The target is the restriction system protein Mrr-like N-terminal domain-containing protein from Candidatus Muproteobacteria.

Target sequence: MNERRFVKQYAKSLSGGPKKFVAILAYLAKGDTSKEVSLNEIEQLWNRTSSKALLGMKFNRFFPTTAKEHGWVNSRKRGLYSLDRSWKDIFSND

Starting minibinder: SSEARIRAFRRYLLRRVERASARELVRKLRKYLRRAPLEEIKAMQELAEYLLSEYEEKERREGKTRKISRIIRTAKRLVRIAKRYEKAAEAAQ

Here is the predicted structure of the unmutated complex.
């Protein structure tokens, strides 16, 4: 699935930037909790898909911070993120 | 460090935004920005935009309330203040 279709189908409807951040990380990591993805890669995909028809908001440096506080993602090294096992909780309510 | 100060102010703001007056939050932001380097001023602008984004999403999900509307107005004011400090700091360089 290409990135635009993924974002439209799974990320667009998520309530807020932190959940959208987790979804993009999941796409790039292919759902693999052991895979680390660079913040630059996530931000670049975000910027390519930030239009109103897709994500509908610009990237914000505090979206990863909030995602980490919720326990959806982990960061062992600055600028690298991985999915936590709980990451699918972003889809569980709203 | 810059990171520690940014993290501390973010924690302060997010804990206080629903109960503190706009006047208090503006005063605290100005106090922080007055002596902050440009990097921290840019971070504070982005923090105010984050707050705005989060409460606009909350309004969309839960509907308008007096509290949500007040917080949105406050966040917009904080964005404007941070932008003014950023412009001034850039002009001084």
């Amino acid at each position: 699935m290409n990135e635009r279709r993924f974002v439209k189908q799974y990320a667009k409807s998520l309530s807020g930037g932190p959940k959208k951040f987790v979804a993009i990380l999941a796409y790039l990591a292919k759902g693999d909790t052991s895979k680390e993805v660079s913040l630059n890669e996530i931000e670049q995909l975000w910027n390519r898909t930030s239009s109103k028809a897709l994500l509908g908001m610009k990237f914000n440096r505090f979206f990863p911070t909030t995602a980490k506080e919720h326990g959806w993602v982990n960061s062992r090294k600055r600028g690298l993120y991985s999915l936590d096992r709980s990451w699918k909780d972003i889809f569980s309510n709203d | 460090s810059s990171e520690a100060r940014i993290r501390a102010f973010r924690r302060y703001l997010l804990r206080r935004v629903e109960r503190a007056s706009a006047r208090e939050l503006v005063r605290k932001l100005r106090k922080y920005l007055r002596r902050a380097p440009l990097e921290e001023i840019k971070a504070m602008q982005e923090l105010a935009e984050y707050l705005l984004s989060e409460y606009e999403e909350k309004e969309r999900r839960e509907g308008k309330t007096r509290k949500i509307s007040r917080i949105i107005r406050t966040a917009k004011r904080l964005v404007r203040i941070a932008k003014r400090y950023e412009k001034a700091a850039e002009a001084a360089q």

All structures and outcomes here are computed predictions, and none has been checked by experiment.

The first trial changes the binder's isoleucine 6 to leucine in helix 1 and alanine 43 to arginine in helix 3. Ile6 rests against the target's Phe62, while Ala43 grazes the target's Arg61 and Phe62. Predicted affinity falls sharply, and no reliable binding pose emerges. A long, positive arginine may fit badly beside the target's Arg61, but either mutation could be responsible.

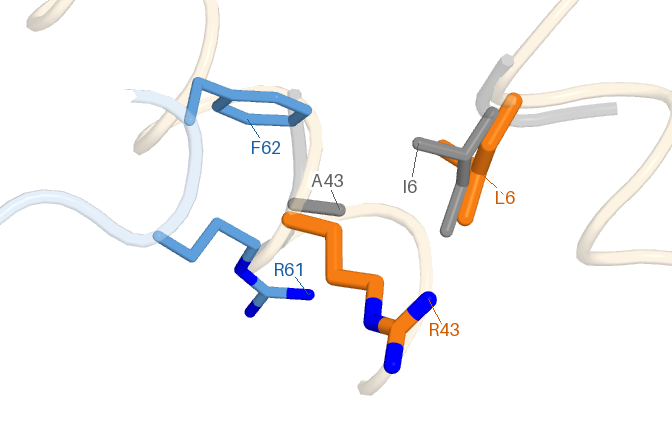
Isoleucine 6 to leucine and alanine 43 to arginine, overlaid on the earlier pose near target Arg61 and Phe62, with old side chains gray, new ones orange and target residues blue. Each close-up shows one of several predicted models, with close polar atoms joined by dashes; some don't hold up in repeat predictions, and the text doesn't count them.

Trial 2 changes the binder's own arginine 61 to glutamine, at a helix 3 position that brushes the target's Ser15. The variant is predicted to bind more weakly. Glutamine does settle against Ser15, so the contacts leave the loss unexplained.

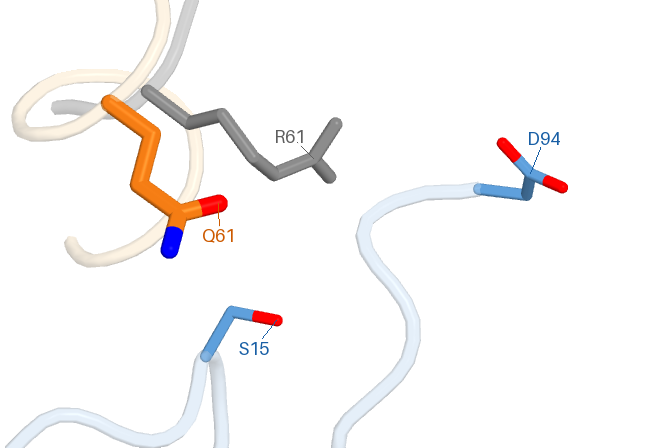
Arginine 61 to glutamine, with target Ser15 and Asp94.

Trial 3 takes glutamate 46 to isoleucine in helix 3. The glutamate lies against the target's Asn60 and Arg61, makes backbone hydrogen bonds with both, and forms a salt bridge with Arg61. Predicted affinity is much lower. Isoleucine keeps the backbone bond to Asn60 and touches Phe62, but its hydrocarbon side chain cannot replace the polar links to Arg61, which likely matters.

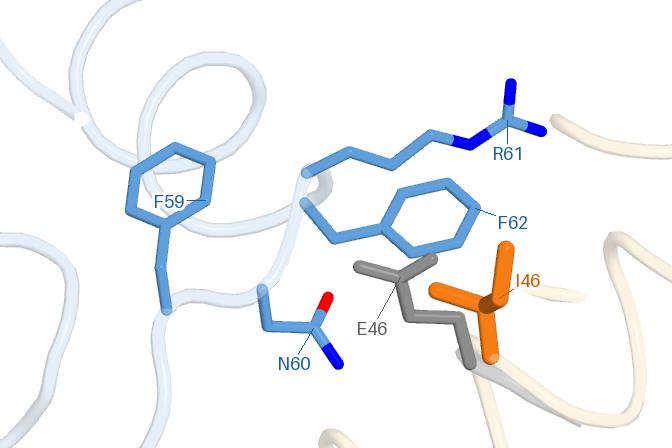
Glutamate 46 to isoleucine, with target Asn60, Arg61 and Phe62.

Next door, trial 4 changes leucine 47 to phenylalanine, where the leucine sits against the target's Phe62. This is predicted to boost binding, and the variant becomes the incumbent. The new ring also meets Phe62, and aromatic pairing may seat the helix better. The binder's Glu54 now reaches target Gly16 and Gly17, and its Arg11 pairs with target Glu69. In exchange, binder Arg10 loses target Thr65 and Thr66, and Glu46 loses its salt bridge.

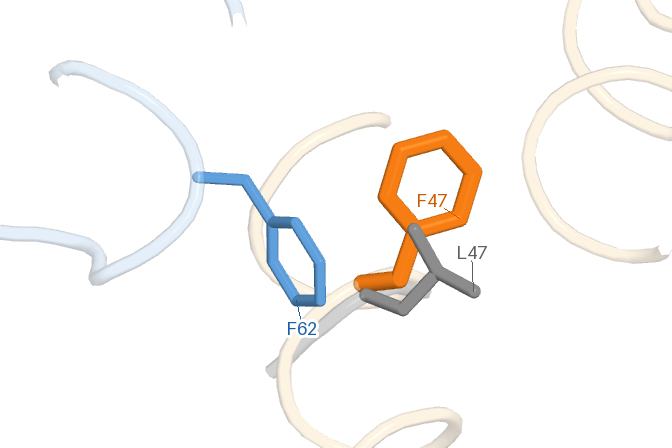
Leucine 47 to phenylalanine, with target Phe62.

Trial 5 shortens glutamate 57 to aspartate, farther along helix 3. In the incumbent, the glutamate hydrogen-bonds to the target's Gly16 backbone and leans on its Lys20 and Met57. Predicted affinity rises, so Asp57 is carried forward with Phe47. Aspartate keeps the Gly16 and Met57 contacts and forms a salt bridge with Lys20. The shorter side chain probably positions its charge to serve both backbone and lysine.

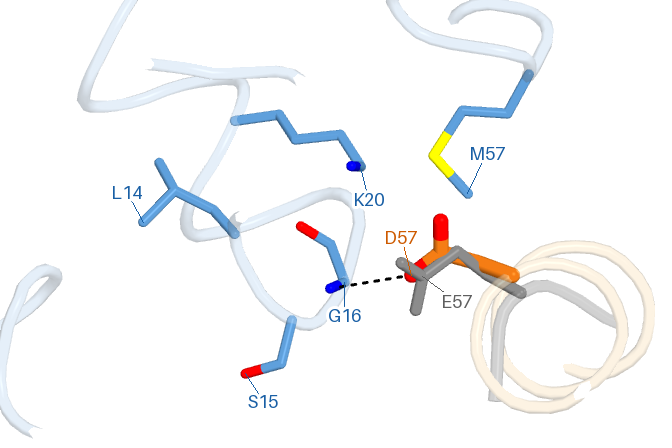
Glutamate 57 to aspartate, with target Gly16, Lys20 and Met57.

Trial 6 combines tyrosine 50 to methionine with glutamate 54 to leucine, both in helix 3. Tyr50 nestles among the target's Pro18, Asn60, Phe62 and Phe63, while Glu54 touches Gly16 and hydrogen-bonds to the Gly17 backbone. The result is a far poorer predicted binder, with no dependable pose. Losing either the broad ring or the hydrogen bond could account for it.

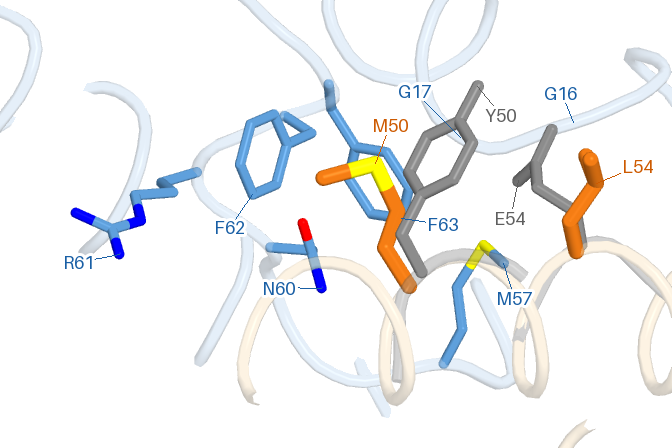
Tyrosine 50 to methionine and glutamate 54 to leucine, overlaid on the earlier pose near target Gly16, Gly17, Asn60, Phe62 and Phe63.

In trial 7, the mutation is glutamate 49 to glutamine, at a helix 3 position that only skims the target's Asn60. Predicted affinity falls steeply, and the binder's placement becomes uncertain. So faint a contact does not explain this. The charge may matter, since Glu49 pairs with the target's Lys58 in the starting design.

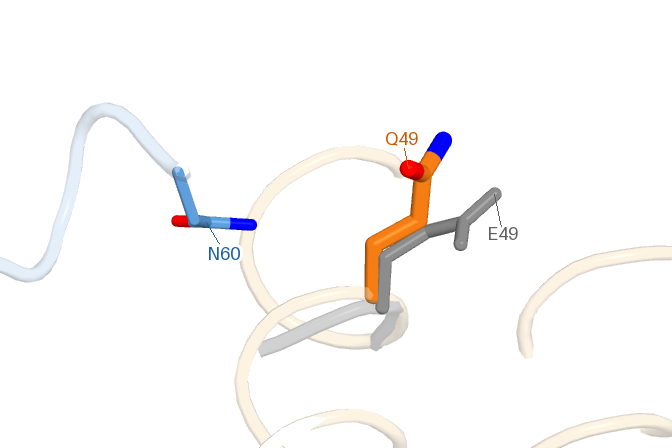
Glutamate 49 to glutamine, with target Asn60.

Trial 8 pairs arginine 11 to asparagine, in helix 1, with glutamate 54 to leucine. Arg11 forms a salt bridge with the target's Glu69, and Glu54 holds its Gly16 and Gly17. The variant is predicted to bind much more weakly and has no convincing pose. Two polar links go at once, so their contributions cannot be separated.

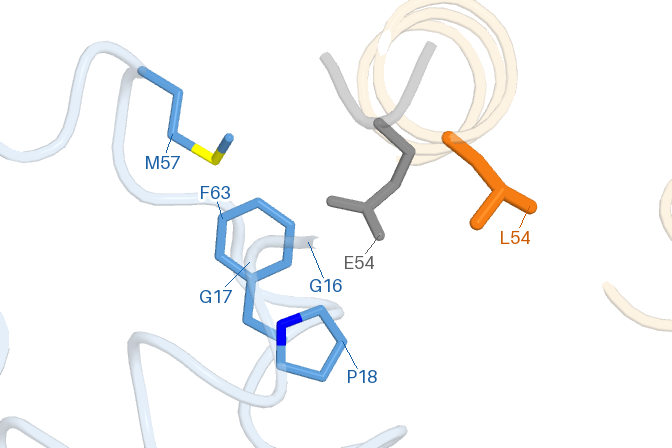
Glutamate 54 to leucine, with target Gly16, Gly17 and Pro18.

Trial 9 returns phenylalanine 47 to leucine, removing the ring that meets the target's Phe62. Predicted affinity is lower. Leucine still touches Phe62, and some starting contacts reappear, but the binder's Tyr50 loses target Pro18, and Glu54 lets go of target Gly16 and Gly17. This suggests that Phe47 influences how the whole helix sits.

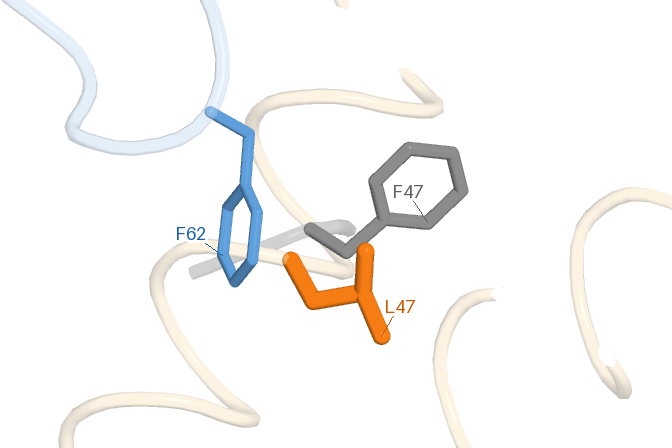
Phenylalanine 47 to leucine, with target Phe62.

Trial 10 changes both glutamate 46 to leucine and glutamate 54 to leucine. The former contacts the target from Asn60 through Phe62, including backbone hydrogen bonds, and the latter meets Gly16 and Gly17. Together they are predicted to diminish binding greatly, leaving no trustworthy pose. Leucine side chains cannot hydrogen-bond, a plausible problem at either site.

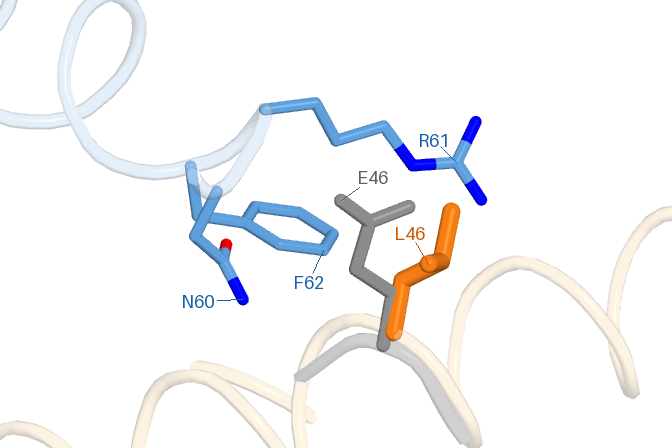
Glutamate 46 to leucine, overlaid on the earlier pose near target Asn60, Arg61 and Phe62.

Trial 11 tries phenylalanine 47 to isoleucine, again opposite the target's Phe62. Predicted affinity falls a long way. Isoleucine still reaches Phe62, and binder Tyr50 gains a hydrogen bond to target Thr66, but Glu46 loosens its hold on target Asn60 and Arg61. A side chain that branches close to the backbone may be an awkward substitute for a flat ring.

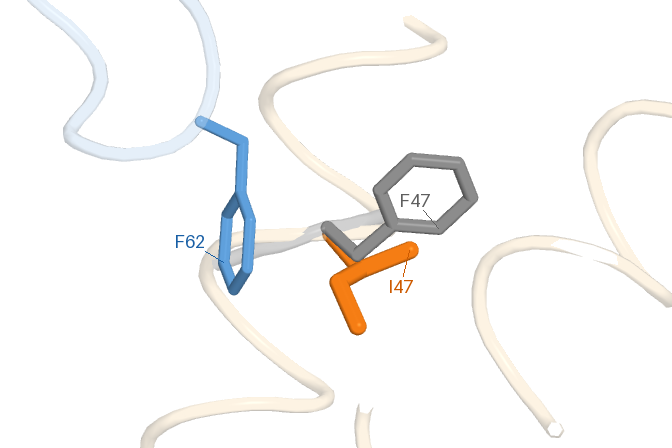
Phenylalanine 47 to isoleucine, with target Phe62.

Trial 12 combines methionine 44 to tyrosine with arginine 61 to glutamine, both in helix 3. Met44 has no consistent target contact, and the binder's Arg61 lies against the target's Ser15. This variant is predicted to bind more tightly, and both mutations enter the incumbent. Tyr44 makes no consistent contact either, whereas Gln61 hydrogen-bonds to the backbone of target Lys12 and Leu14 and touches Ser13. Binder Tyr50 also gains a hydrogen bond to target Thr66. An amide suits exposed loop backbone, but glutamine alone lowered predicted affinity in the starting design. The difference could come from Tyr44 or from the Phe47 and Asp57 background, so neither new mutation gets sole credit.

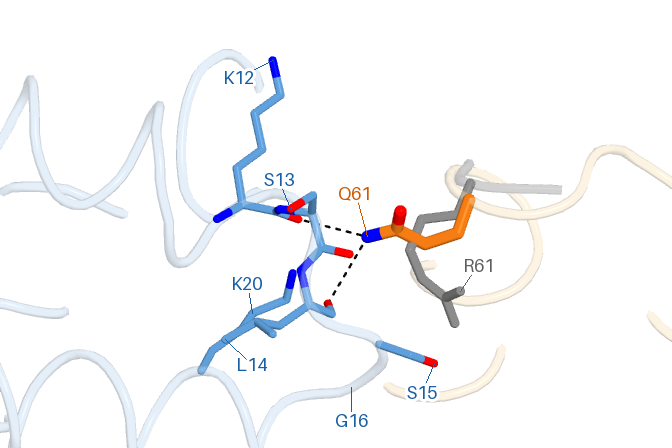
Arginine 61 to glutamine, with target Lys12, Ser13, Leu14 and Ser15.

Trial 13 changes only glutamate 54 to serine, where the glutamate touches the target's Gly16 and bonds to the Gly17 backbone. Predicted affinity is far lower, and no credible pose is found. Serine is polar but short and uncharged. Glutamate's reach and charge probably suit the backbone at the start of this target helix, which also fits the losses in every variant carrying Leu54.

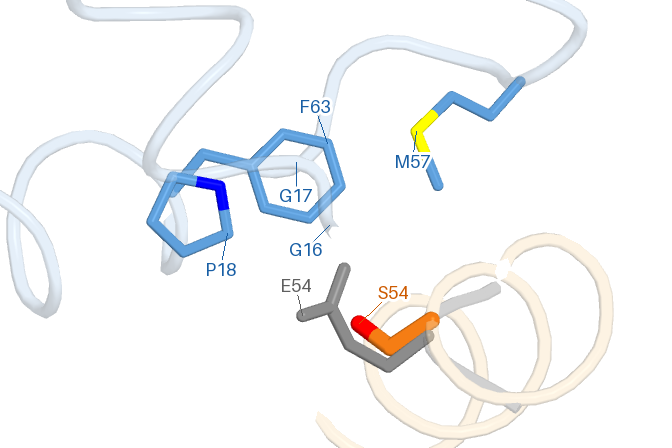
Glutamate 54 to serine, overlaid on the earlier pose near target Gly16, Gly17 and Pro18.

Trial 14 repeats phenylalanine 47 to isoleucine in the updated incumbent, where the ring still meets the target's Phe62. It is again a much poorer predicted binder. The Phe62 contact persists, and binder Arg10 gains a hydrogen bond to target Thr66. The contacts do not explain the drop, though shape remains a reasonable suspect.

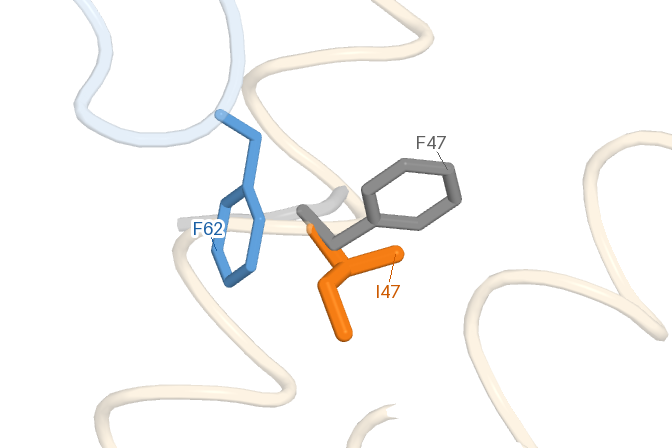
Phenylalanine 47 to isoleucine, with target Phe62.

Trial 15 changes glutamate 46 to tyrosine. Here the glutamate spans the target's Asn60 to Phe62, with its backbone bonds and its salt bridge to Arg61 in place. Predicted affinity falls. Tyrosine keeps the backbone bond to Asn60 and lies against Arg61 and Phe62, but loses both polar links to Arg61. As with isoleucine, packing apparently cannot make up for them.

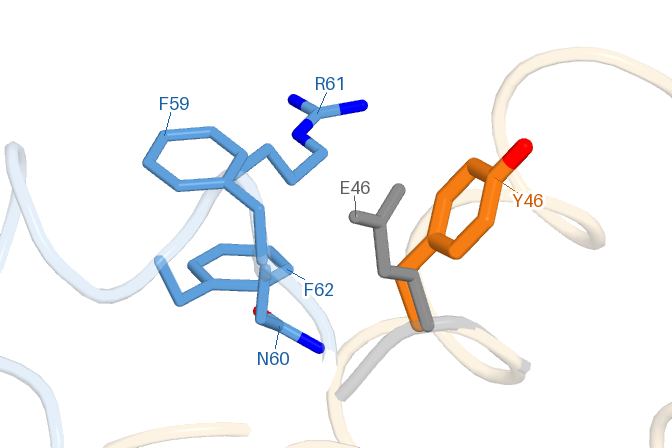
Glutamate 46 to tyrosine, with target Asn60, Arg61 and Phe62.

Trial 16 lengthens aspartate 57 to glutamate. The aspartate bonds to the target's Gly16 backbone, pairs with Lys20 and touches Met57. The variant is predicted to bind far more weakly. Glutamate keeps Lys20 and Met57 but misses the Gly16 bond. Binder Arg60 loses its packing against target Gly56, and Gln61 shifts its backbone bond from target Lys12 to Ser13. The extra length likely disturbs the fit along these loops.

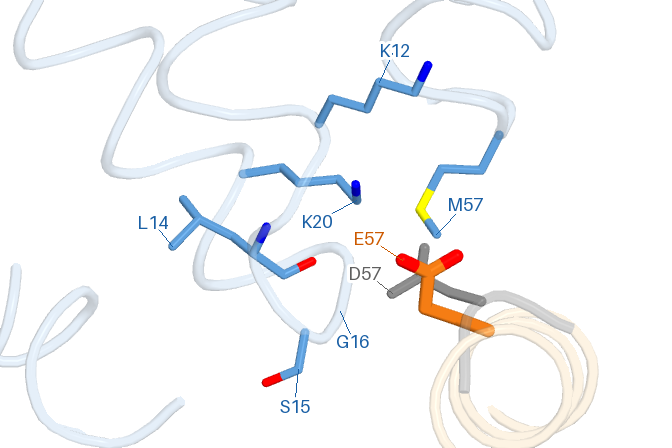
Aspartate 57 to glutamate, with target Gly16, Lys20 and Met57.

The best design overall is the one from trial 12, carrying Tyr44, Phe47, Asp57 and Gln61. Its predicted affinity is much higher than the starting design's, and its interface is modelled with confidence.

Final sequence: SSEARIRAFRRYLLRRVERASARELVRKLRKYLRRAPLEEIKAYQEFAEYLLSEYEDKERQEGKTRKISRIIRTAKRLVRIAKRYEKAAEAAQ

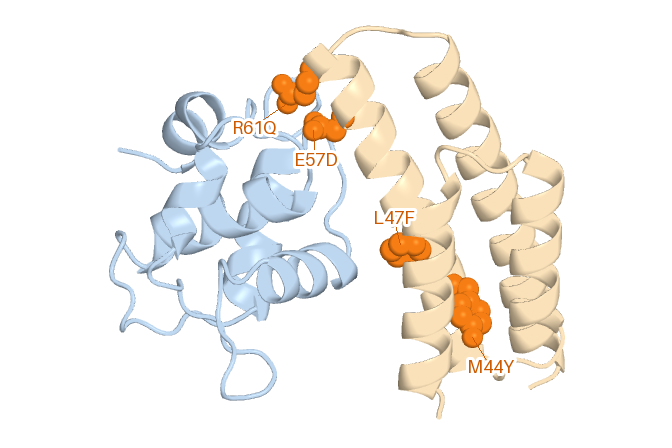
The final complex, with the target pale blue, the binder pale orange and side chains that differ from the start as orange spheres.

For this target, the predictions favor a binder whose helix 3 combines an aromatic core with well-placed polar side chains. Binder Phe47 and Tyr50 cover the target's Phe62, joined by Ile6 and Arg10 from helix 1, with Arg10 also pairing with target Glu69. Around that core, they favor glutamate at binder position 46 for target Asn60 and Arg61, glutamate at 54 for Gly16 and Gly17, and the shorter aspartate at 57 for Gly16 and Lys20. Binder Arg60 and Gln61 add hydrogen bonds to the target's loop backbone, although Gln61 is supported only alongside Tyr44, Phe47 and Asp57, and Tyr50 was never changed alone.

The predictions argue against leucine or especially isoleucine at binder position 47, lengthening Asp57, and replacing the acidic residues at 46, 49 or 54 with neutral ones, even where the visible contact looks minor.